Designing a minibinder against Bowmanella TusB

The target is sulfurtransferase complex subunit TusB from Bowmanella.

Target sequence: MILHLLRASPFSDQSLCQCLGRVTEQDGIVLMQDAVYALRGQEQAWYNPMTSVSSLYALKEDIEARGISAPEQVHVIGYPELVTLTLKFDNVISW

Starting binder sequence: SSSPFFSDEELEELLDRMVEVVADRLKNSDEDDVRELARLWIEFLRRMGYDVDEAEDRFAAIFQ

All structures here are computed, and the effect of each replacement is inferred from the predicted interface rather than measured.

The first candidate carries W41Y, in the binder's second helix, and its predicted binding is far worse than that of the starting design, our running best. Binder Trp41 hydrogen bonds to target Thr86 and lies against both Thr86 and Leu87. Tyrosine keeps the bond but trades Leu87 for target Val83. New contacts form elsewhere, while binder Leu14, Phe44 and Met48 lose touch with target Val83, Leu82 and Tyr79, respectively. The broad indole may be what seats the surrounding hydrophobic side chains, and it stays.

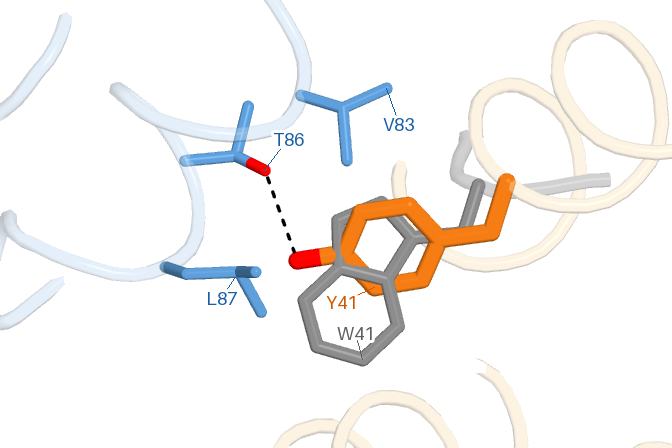
W41Y beside target Val83, Thr86 and Leu87, with the old side chain in gray, the new one in orange and target residues in blue. Here and below, any dashes link polar atoms that lie close in one sampled model; the text follows the consensus of the predictions, so the two can differ.

Next, E43D, on the same helix, weakens predicted affinity. Binder Glu43 has no persistent partner on the target, whereas the shorter aspartate hydrogen bonds to target Tyr79. The contacts do not explain the loss, though aspartate's lower helix propensity could contribute.

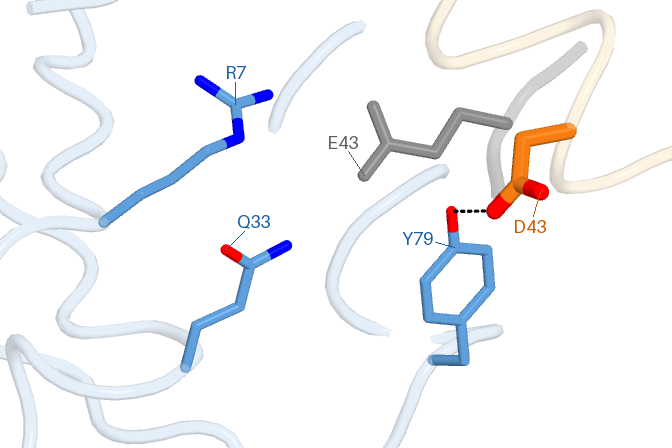
E43D with target Arg7, Gln33 and Tyr79.

For M48R, further along that helix, the prediction is essentially no change in binding. Binder Met48 rests on target Tyr79 and Pro80, and arginine holds neither. The binder shifts, giving up some packing on target Leu82 and Val83 while gaining contacts at Thr86 and Asn91. These changes may offset each other, and methionine is kept.

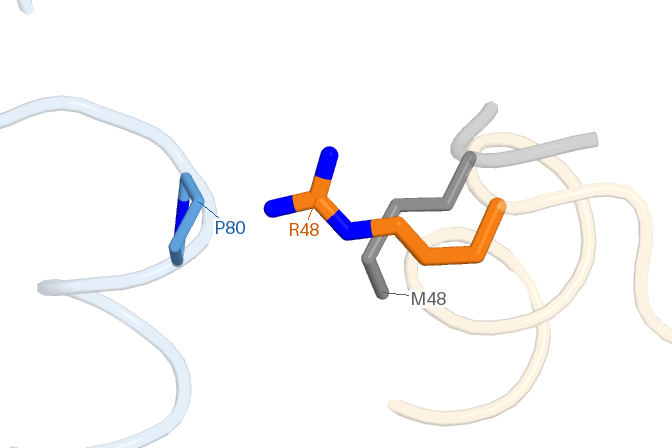
M48R near target Pro80, with the old binder laid onto the new pose.

Modelled binding after R25Y, in the binder's first helix, is far worse than that of the running best. Binder Arg25 hydrogen bonds to the backbone of target Phe89 and Asp90, in a loop. With tyrosine, the binder cannot be placed reliably at all. A flexible side chain ending in a guanidinium group suits exposed backbone carbonyls, and a rigid phenol probably cannot stand in for it.

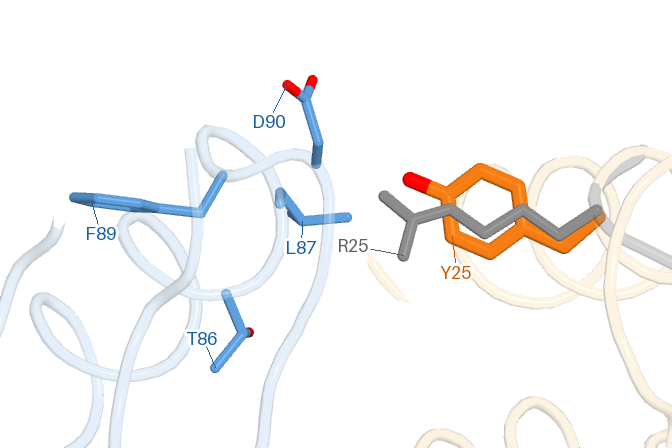
R25Y laid onto the earlier design's pose, with target Thr86, Leu87, Phe89 and Asp90.

F6Y, in the binder's N-terminal loop, leaves predicted affinity about where it is. Binder Phe6 leans on target Pro80, but the tyrosine finds no lasting contact and the pose moves. Contacts appear at target Thr86, Asn91 and Ser94 as some packing on Tyr79, Leu82 and Val83 falls away. It looks like an even trade, and the running best is unchanged.

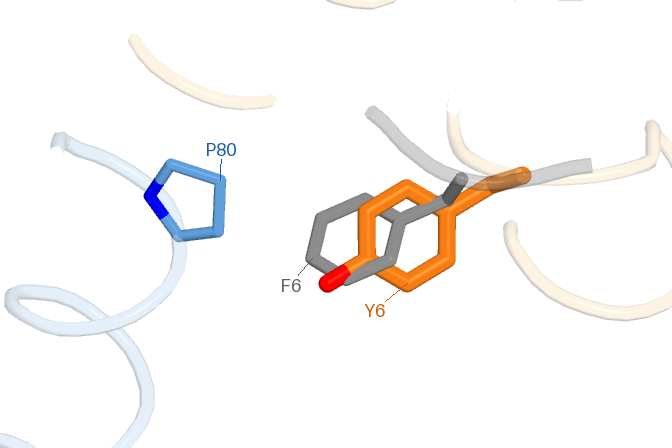
F6Y with target Pro80.

The computed result for F5I, at the neighbouring loop position, is a large loss of binding. Binder Phe5 also sits against target Pro80, and the isoleucine candidate has no dependable binding mode. Aromatic faces stack well on proline rings, and a beta-branched side chain may fit poorly here or alter the loop's path.

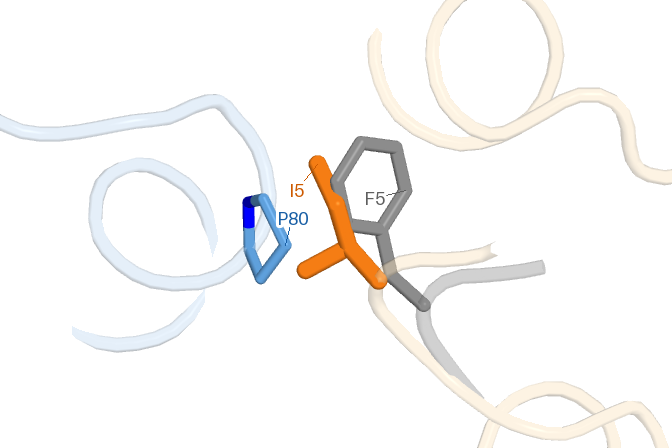
F5I superimposed on the earlier design's pose, with target Pro80.

After F44L, in the second helix, predicted binding is better than that of the running best. Leucine touches the same target residues as phenylalanine: Tyr79, Leu82 and Val83. Elsewhere, binder Ser29 gains a hydrogen bond to target Asn91, and binder Leu37 meets target Thr86. A smaller hydrophobic side chain plausibly lets the helix settle more snugly while still covering this nonpolar patch. This candidate becomes the running best.

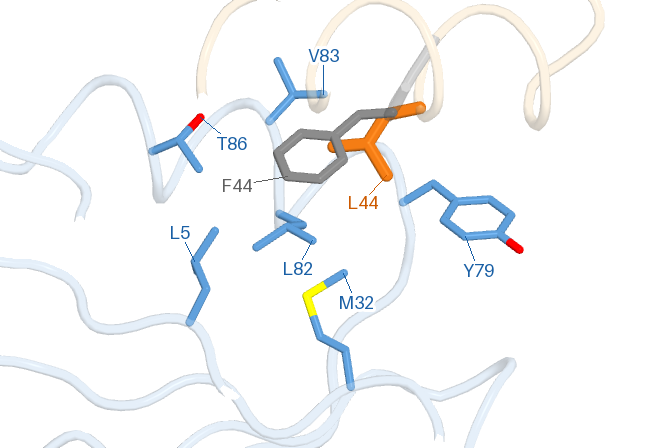
F44L among target Leu5, Met32, Tyr79, Leu82, Val83 and Thr86.

F6Y, now tried on the Leu44 background, improves predicted affinity. This time tyrosine keeps the ring's contact with target Pro80, while binder Met18 reaches target Val83 and binder Arg25 adds a hydrogen bond to the backbone of target Thr86. No bond from the new hydroxyl to the target appears, so the benefit may be indirect. The same replacement was neutral alongside binder Phe44, which suggests that its value depends on how the helices sit. The running best now carries F44L and F6Y.

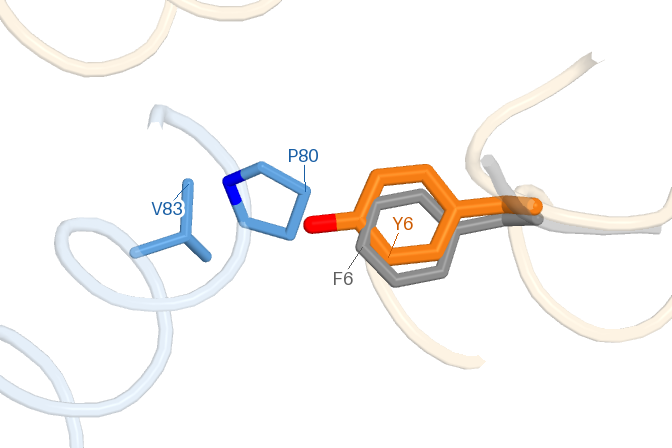
F6Y with target Pro80 and Val83.

The prediction for W41Q, back in the second helix, is a loss of binding. Glutamine preserves the hydrogen bond to target Thr86 but gives up the indole's packing on Thr86 and Leu87. Extra contacts from binder Arg25 and Leu40 apparently do not compensate. As with tyrosine at this position, keeping the hydrogen bond seems insufficient without tryptophan's large nonpolar face.

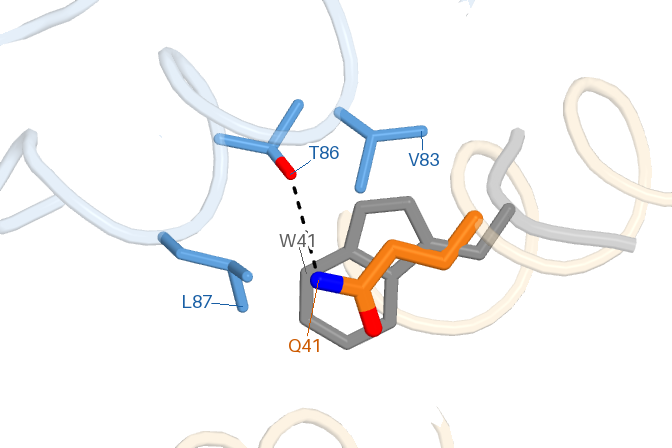
W41Q beside target Val83, Thr86 and Leu87.

With Y6K in the N-terminal loop, binding is expected to be worse than for the running best. Binder Tyr6 covers target Pro80, whereas lysine makes no stable contact with the target. A mobile, charged chain is probably a poor substitute for a flat ring against proline.

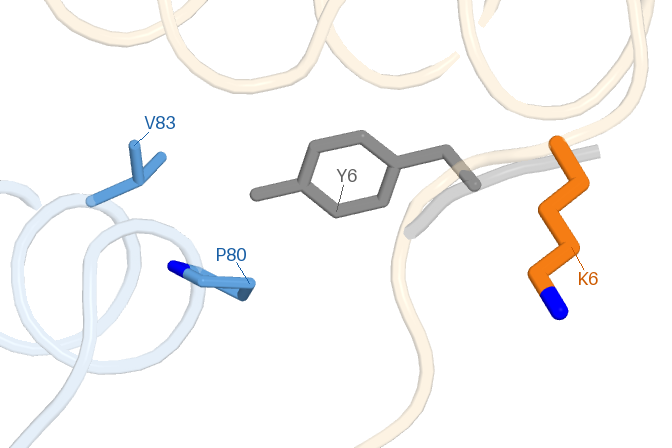
Y6K near target Pro80 and Val83.

W41K sharply weakens modelled affinity. Where binder Trp41 engages target Thr86 and Leu87, the lysine candidate yields no trustworthy pose, so its contacts cannot be read. A likely cause is that it removes the indole and also brings a charge onto a largely nonpolar surface.

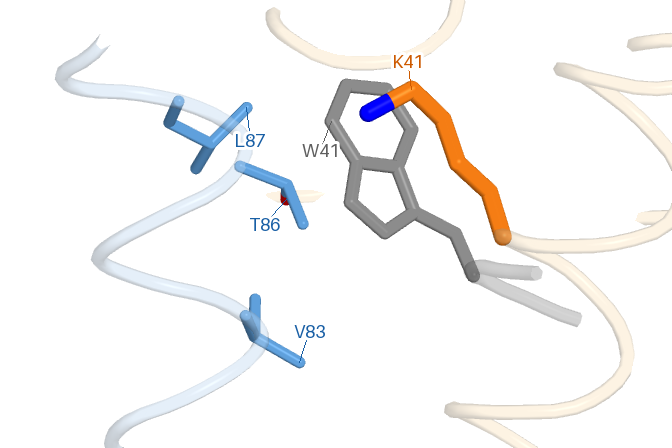
W41K overlaid on the earlier design's pose, with target Val83, Thr86 and Leu87.

For L14H, in the first helix, the computed outcome is a loss of binding. Binder Leu14 nestles against target Val83, and the more polar histidine does not maintain that contact. The hydrogen bonds from binder Arg25 to the target Thr86 backbone and from binder Ser29 to target Asn91 also disappear. Leucine may therefore help align the whole first helix.

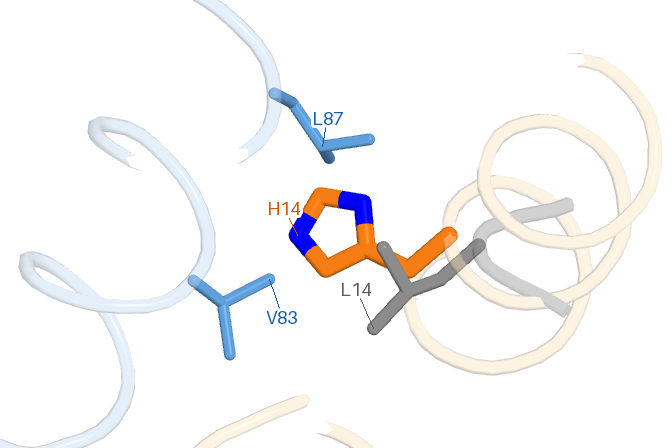
L14H with target Val83 and Leu87.

Predicted binding after F5P, in the N-terminal loop, is on par with that of the running best. Proline touches target Pro80 just as binder Phe5 does, so an aromatic ring is apparently not required. Isoleucine fared much worse, though on the starting background, which hints that ring shape or loop conformation matters more than hydrophobicity alone. Phenylalanine is retained.

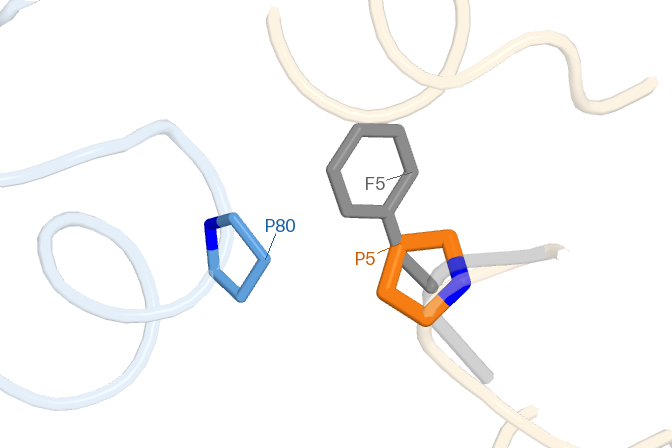
F5P beside target Pro80.

L44M, in the second helix, leaves computed affinity much as it is. Methionine covers target Tyr79, Leu82 and Val83 as leucine does, and binder Leu40 picks up a contact with target Leu5 without evident benefit. The patch seems to accept either medium-sized hydrophobic side chain, and leucine stays.

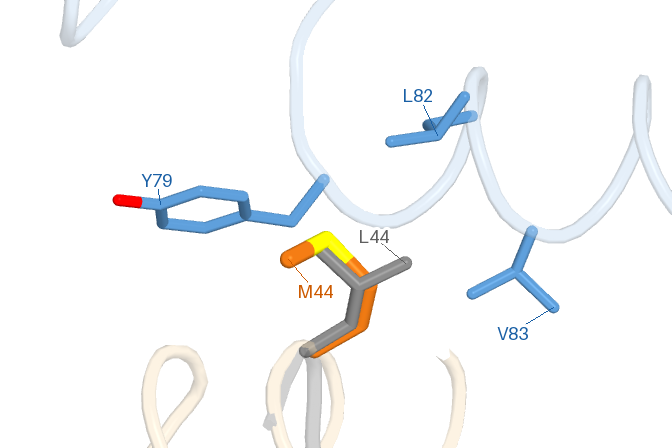
L44M with target Tyr79, Leu82 and Val83.

The prediction for R47K, a turn further along the helix, is no real change in binding. Binder Arg47 forms a salt bridge with target Glu61 in the starting design, but in the running best it only lies against target Tyr79. Lysine does the same, presumably through its similar aliphatic stem, and is not carried forward.

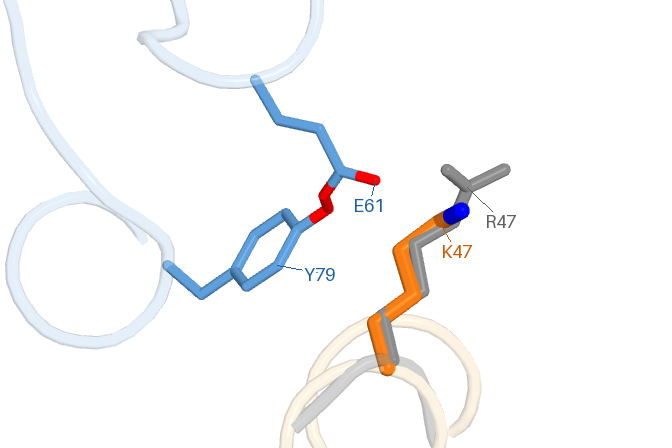
R47K near target Glu61 and Tyr79.

Modelled binding after R47H is level with that of the running best. Histidine also keeps the contact with target Tyr79, despite being shorter and mostly uncharged. Positive charge therefore seems dispensable here, although arginine remains in place.

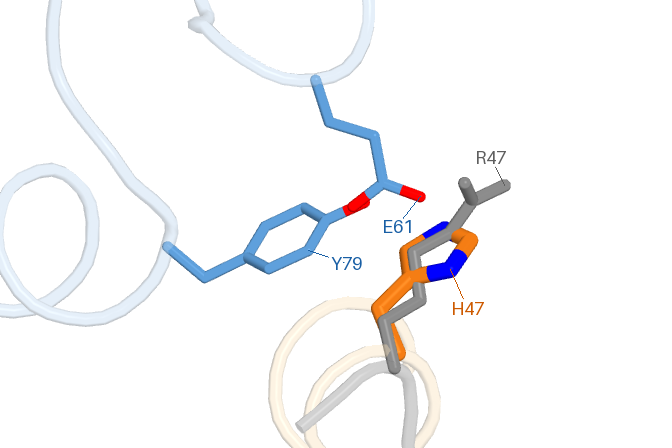
R47H near target Glu61 and Tyr79.

The best design overall combines F44L and F6Y. Its predicted binding is far better than that of the starting design, and its interface is modelled with confidence.

Final binder sequence: SSSPFYSDEELEELLDRMVEVVADRLKNSDEDDVRELARLWIELLRRMGYDVDEAEDRFAAIFQ

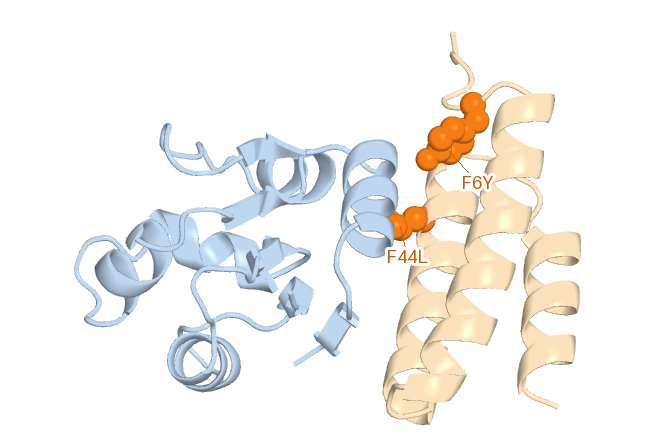
The whole final complex, with the target in pale blue, the binder in pale orange and the side chains that differ from the start as orange spheres.

The predictions favor a binder that covers the target's helical face from Tyr79 to Leu87 with well-fitted hydrophobic side chains. Binder position 41 wants tryptophan, which combines a hydrogen bond to target Thr86 with packing on Thr86 and Leu87. Binder position 44 does better with leucine than with phenylalanine, and methionine serves about as well as leucine. Binder Leu14 is worth keeping against target Val83. Around target Pro80, the binder's loop does best with tyrosine at position 6, once Leu44 is present, and with phenylalanine or proline at position 5.

Beyond that face, the predictions favor binder Arg25 for bonding to the target backbone at Thr86, Phe89 and Asp90. Binder Ser29 and Glu36 extend the polar contacts to target Asn91 and Ser94, though neither is tested by replacement. Binder positions 47 and 48 tolerate the replacements tried. The choices to avoid in the binder are tyrosine, glutamine or lysine at 41, tyrosine at 25, histidine at 14, lysine at 6, isoleucine at 5 and aspartate at 43.